Q: The target is a restriction endonuclease type IV Mrr domain-containing protein from Myxococcus virescens: MKAHHDLLVELHALLQKNGWTHINEGPGAIVLWAHSPGGGPRVIFEAKTLGRHEVHQTRAALAQLFEYRHEHGSKEDELCLVVNRRLSNKRERLLAALGISVIWHDGLRFSTSHGASKTWLTKIVGAR

The starting minibinder is: MTYKEAVLKVLDEELDKIDADNAKAGTLETDEGEGQAITYRDKETGKEKAIVFVKDKVEVIELS

A: All the structures and binding outcomes that follow are computed predictions, not measurements.

Q: What does D12P/E34D/V54Y do to the binder?

A: Predicted affinity falls steeply, and no reliable complex emerges. In the parent sequence, D12 and E34 form salt bridges with the target's R59 and K75, while V54 only grazes its H70. Proline removes a charge and may distort the first helix, but the three effects cannot be separated.

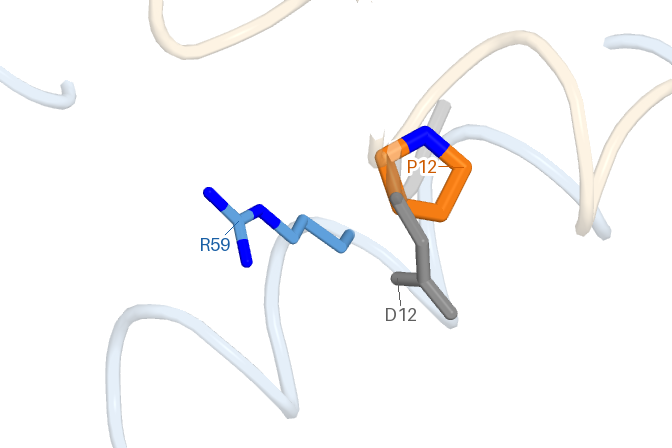
D12P beside target R59, with the old side chain in gray, the new one in orange and target residues in blue. These views use one predicted model apiece and draw its polar contacts as dashes; some don't hold up in repeat predictions, and the text doesn't count them.

Q: And Y3S/D21T/Q36E?

A: It is a far poorer predicted binder, again with no dependable placement. The parent's Y3 rests against target E67 and H70, D21 pairs with target R93, and Q36 hydrogen-bonds to target R69. Losing the aromatic ring or the R93 pairing could be costly.

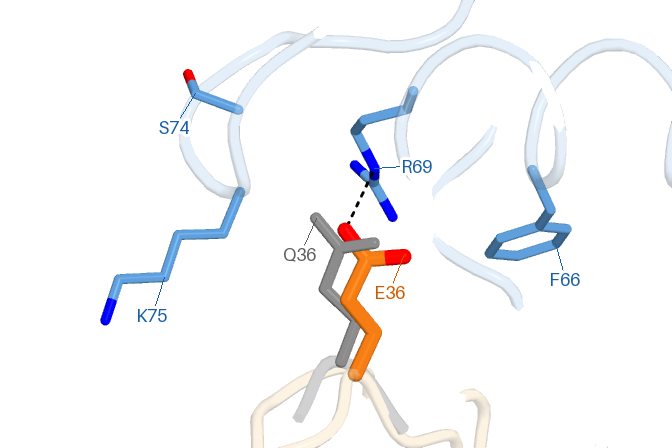
Q36E with target F66, R69, S74 and K75.

Q: How does V7M/L11Q/A20Y fare?

A: The calculation strongly disfavors it and leaves its position uncertain. Binder V7 and L11 together cover target L62, A63 and F66, and binder A20 touches target L94. Glutamine probably suits that nonpolar patch poorly, though the two enlarged side chains may also interfere.

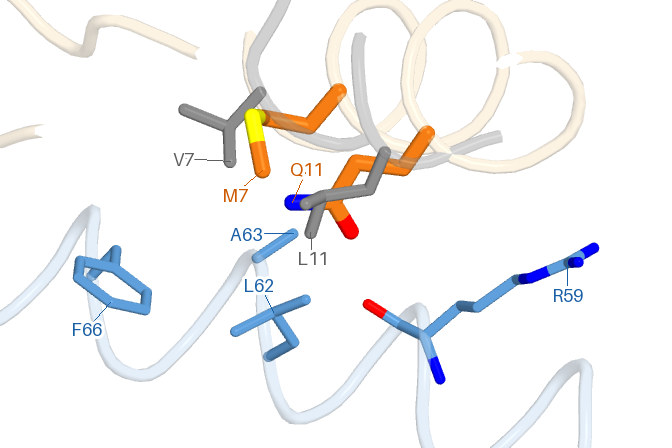
L11Q and V7M with target R59, L62, A63 and F66.

Q: What about K4R/K43I/K55L?

A: This outperforms in silico and becomes the parent sequence. R4 keeps lysine's contacts with target A63, Q64 and E67 and adds a salt bridge to E67, a plausible but unisolated source of the gain. Binder position 43 has no lasting target contact, and L55 retains the backbone hydrogen bond to target H70.

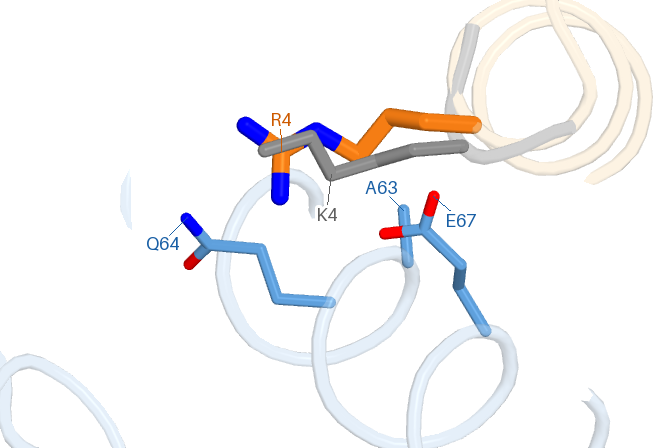
K4R with target A63, Q64 and E67.

Q: What follows from L11W/A20Q/A25M?

A: It is predicted to diminish binding greatly, with no trustworthy complex. All three side chains grow, including those at L11, against target L62, A63 and F66, and A25, against target L98. Crowding is a reasonable guess.

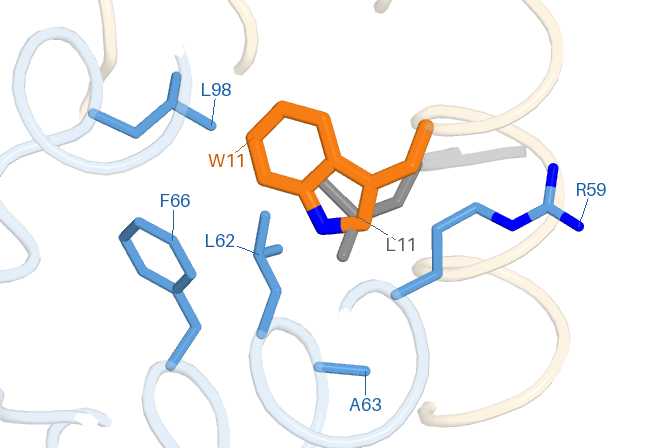
L11W with target R59, L62, A63, F66 and L98.

Q: How does I18E/A20D compare?

A: Predicted affinity falls, and the binder shifts. In this loop, I18 lies against target L94, whereas E18 merely brushes target V55. D20 gains salt bridges to target R59 and R91, but binder L11 leaves target A63 and F66. The new charge pairs apparently do not repay the disturbed packing.

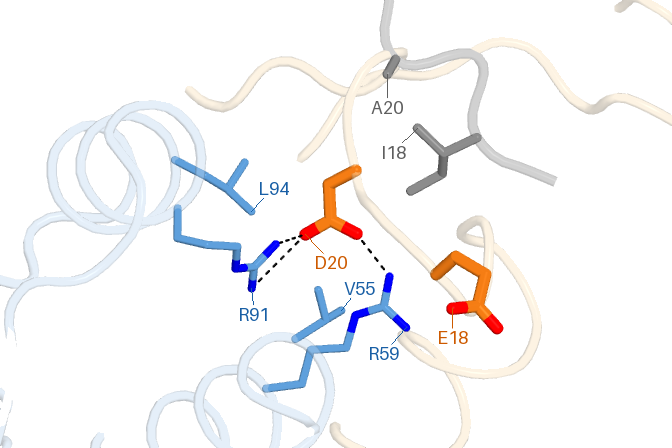
A20D and I18E with target V55, R59, R91 and L94, the old binder superimposed on the new pose.

Q: Does V7L/L55Q change things?

A: It underperforms in silico. L7 keeps valine's contacts with target A63 and F66 and reaches E67, but binder L8 loses target R59 and binder L11 loses F66. Since Q55 preserves the backbone bond to target H70, the larger leucine may be unsettling its helix neighbors.

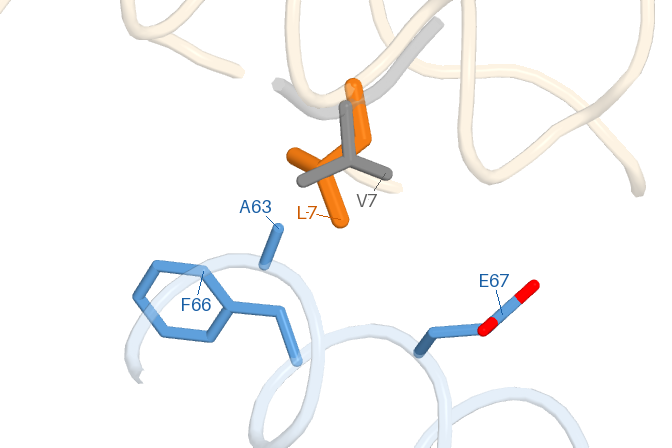
V7L with target A63, F66 and E67.

Q: And D12N/L55Y?

A: Predicted affinity is essentially unchanged, so the parent sequence stays. N12 gives up the salt bridge and only skims target R59, suggesting that this charge is dispensable. Y55 holds target H70 through its backbone, as leucine does.

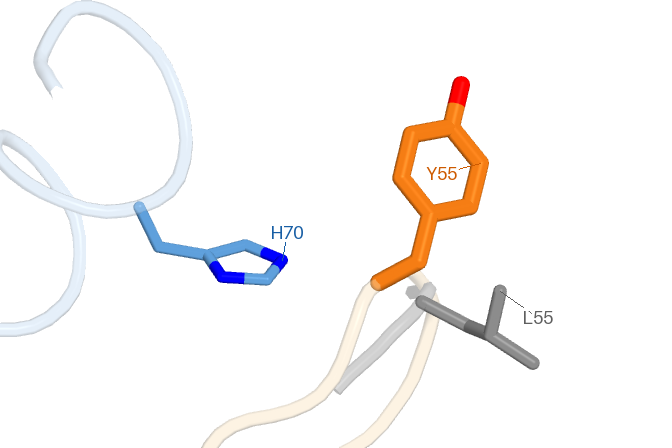
L55Y with target H70.

Q: What happens with I38T/L55K?

A: The calculation favors it, and both mutations carry forward. On the binder's second strand, I38 contacts target F66 and L98; T38 instead sits against A97 and L98 and hydrogen-bonds to the A97 backbone. Binder A25 also gains A97, although L11 and L15 lose some packing. Threonine's hydroxyl may suit this exposed helix end, but the restored K55, with the same backbone bond, could contribute.

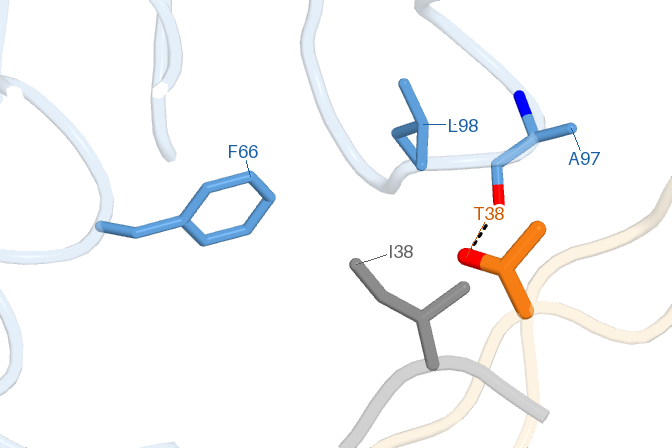
I38T with target F66, A97 and L98.

Q: What does A20L/F53I bring?

A: It performs about equally in silico and is not kept. L20 turns a glancing contact into packing on target R93 and L94, plus a backbone hydrogen bond to R93. I53, on the third strand, still meets target F66. Lost contacts at binder R4, I18 and A25 may offset the gains.

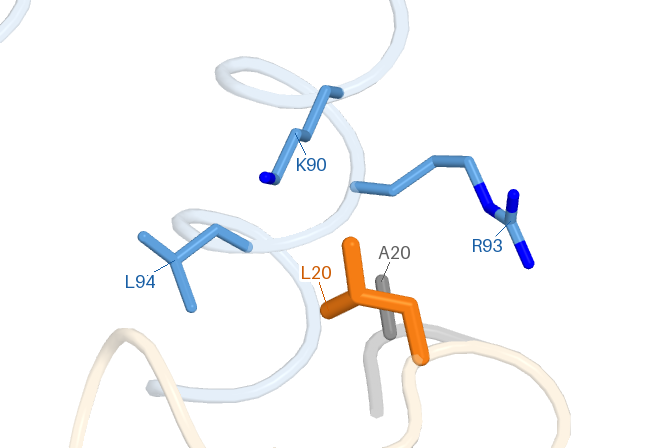
A20L with target K90, R93 and L94.

Q: How about D16R/F53Y?

A: Predicted affinity drops sharply. Binder D16 pairs with target R59, whereas R16 finds no stable partner, and binder L15 loses R59 too. Repulsion between the arginines is plausible. Y53 still contacts target F66, but its added hydroxyl may be unwelcome beside that nonpolar ring.

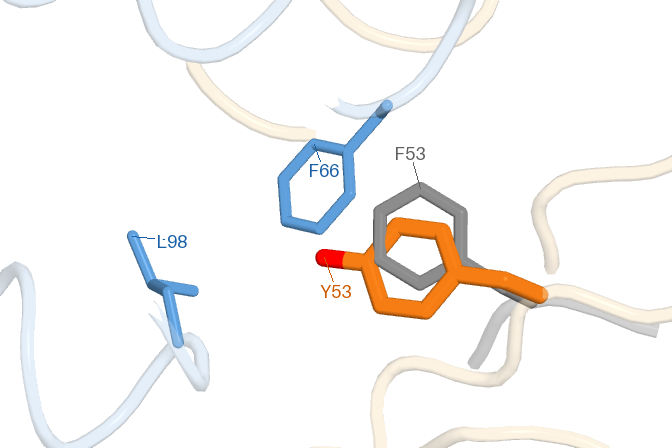
F53Y with target F66 and L98.

Q: What is the result of D12E/D56Q?

A: The variant is a much poorer predicted binder. E12 keeps the charge but loses the salt bridge to target R59, and binder A25 slips off target A97. Q56 turns a faint contact with target H70 into a hydrogen bond. Since N12 also loses the salt bridge without evident harm, these contacts do not fully explain the drop.

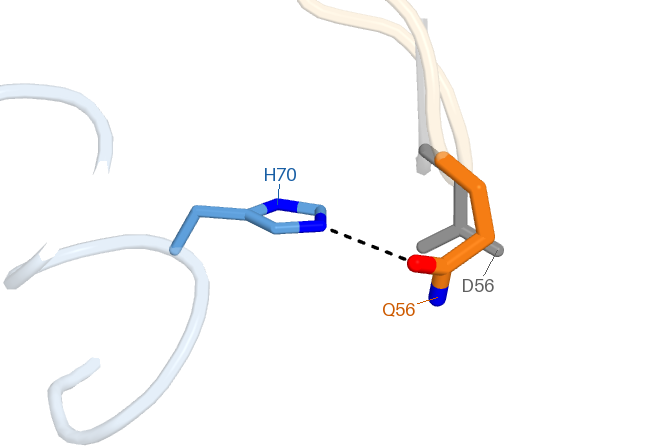
D56Q with target H70.

Q: And R4S/F53Y/K55H?

A: It underperforms badly in silico. S4 hydrogen-bonds to target E67 but lacks arginine's salt bridge and its reach to A63 and Q64. Y53 and H55 keep their contacts with target F66 and H70. Both variants carrying F53Y fare poorly, so serine cannot take all the blame.

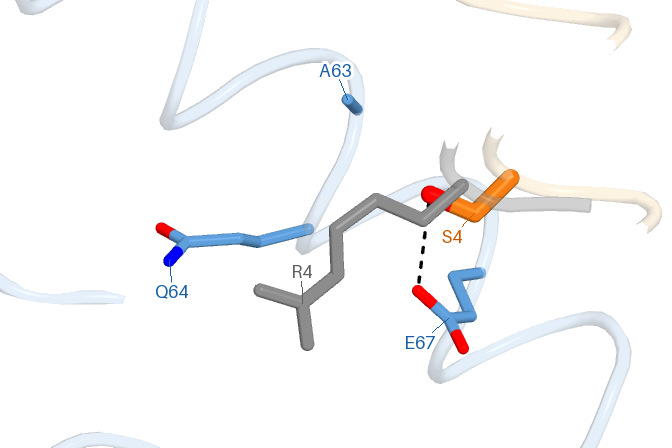
R4S with target A63, Q64 and E67.

Q: Where does D12K/D21S/A25W lead?

A: It is heavily disfavored by the calculation, which finds no convincing complex. K12 puts a positive charge where the parent pairs with target R59, and S21 removes the acid facing target R93. Binder A25 lies backbone to backbone with target A97, probably leaving little room for tryptophan.

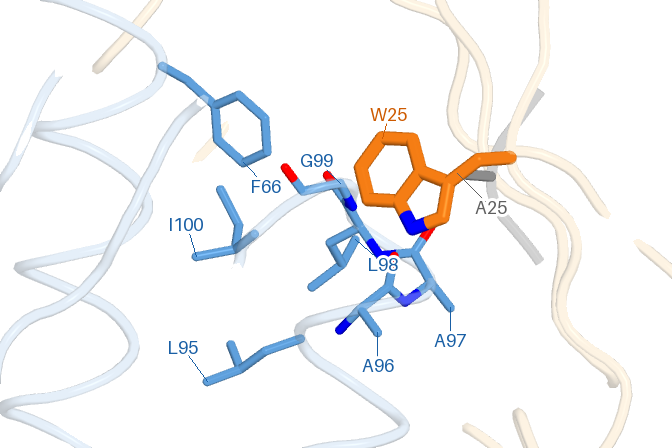
A25W with target F66, L95, A96, A97, L98, G99 and I100, the variant superimposed on the earlier design's pose.

Q: What about D12N/Q36I?

A: It is predicted to boost binding and becomes the parent sequence. Q36 by now scarcely reaches target K75, whereas I36 packs against both R69 and K75, whose long side chains offer nonpolar surface. N12 replaces the salt bridge to target R59 with a hydrogen bond, and binder L15 gains target L98. The earlier neutral variant containing D12N points toward isoleucine as the help, without proving it.

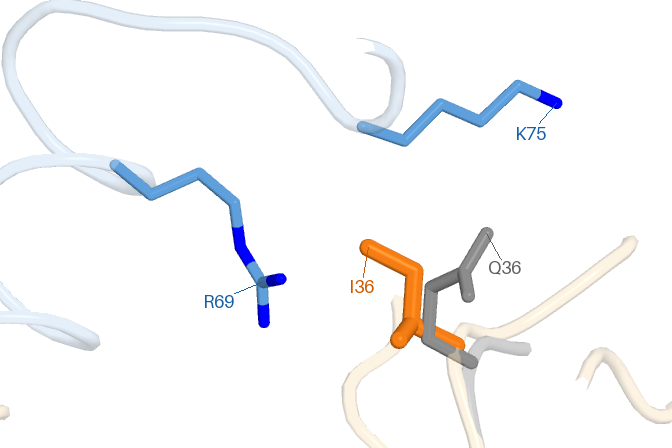
Q36I with target R69 and K75.

Q: How does D21K/I36Y do?

A: Predicted affinity falls a long way. Y36 retains the packing and adds hydrogen bonds to target R69 and the backbone of S74 and K75. However, K21 loses the salt bridge to target R93 and finds no replacement. That charge reversal may outweigh the new bonds, though tyrosine is not tested alone.

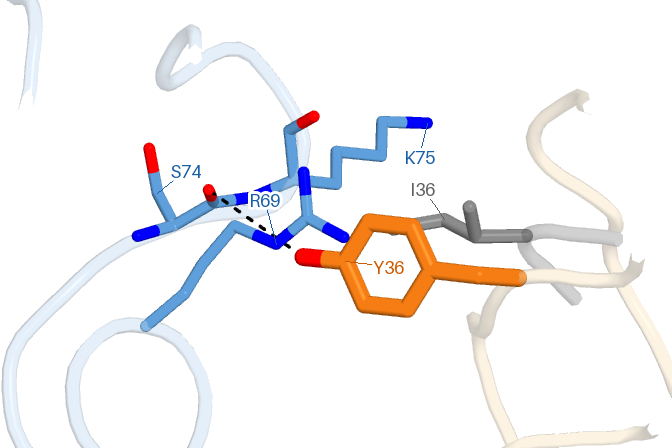
I36Y with target R69, S74 and K75.

Q: And L8Q/L11R?

A: It is a far poorer predicted binder, without a credible placement. The parent's L8 lies against target R59 and A63, and its L11 against target L62. Both replacements make this helix face polar, and arginine also brings positive charge near R59, probably spoiling the fit.

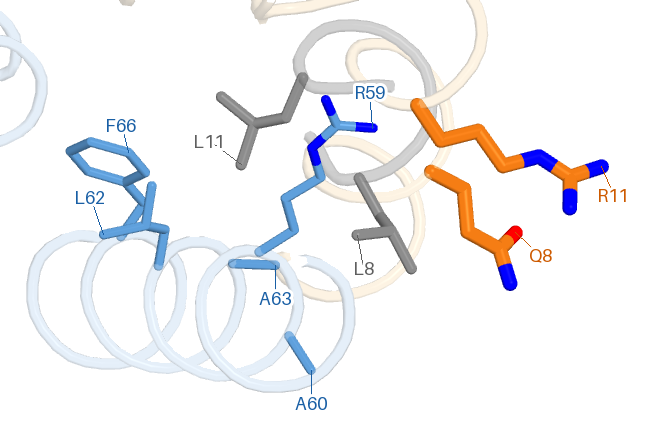
L11R and L8Q with target R59, A60, L62, A63 and F66, the variant superimposed on the earlier design's pose.

Q: Which design comes out best overall?

A: The one carrying K4R/D12N/Q36I/I38T/K43I, a far better predicted binder than the start, with a confidently modelled interface: MTYREAVLKVLNEELDKIDADNAKAGTLETDEGEGIATTYRDIETGKEKAIVFVKDKVEVIELS

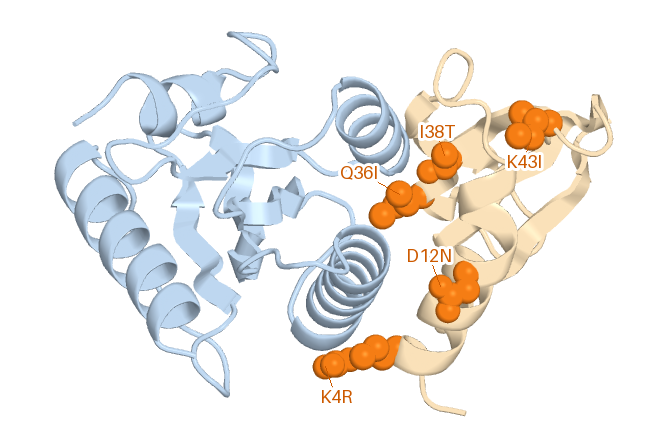
The final complex, with the target in pale blue, the binder in pale orange and side chains that differ from the start as orange spheres.

Q: What does this target want from a binder?

A: The predictions favor a nonpolar helix face, with binder V7, L8, L11 and L15 against target R59, L62, A63, F66, L94 and L98. Binder Y3 covers target E67 and H70, I18 meets target L94, and F53 meets target F66. Around these, they favor complementary charges: binder R4 for target E67, and binder D16, D21 and E34 for target R59, R93 and K75.

On the binder's strands, the preferred design has a small A25 and a hydrogen-bonding T38 at target A97, and a nonpolar I36 along target R69 and K75. Binder position 12 accepts aspartate or asparagine, while position 55 tolerates several side chains, probably because it bonds through its backbone.

The calculation disfavors variants with polar or oversized residues at binder position 11, bulk at 25, tyrosine at 53, or positive charges facing target R59 and R93. Every step combines mutations, so these individual preferences remain inferences.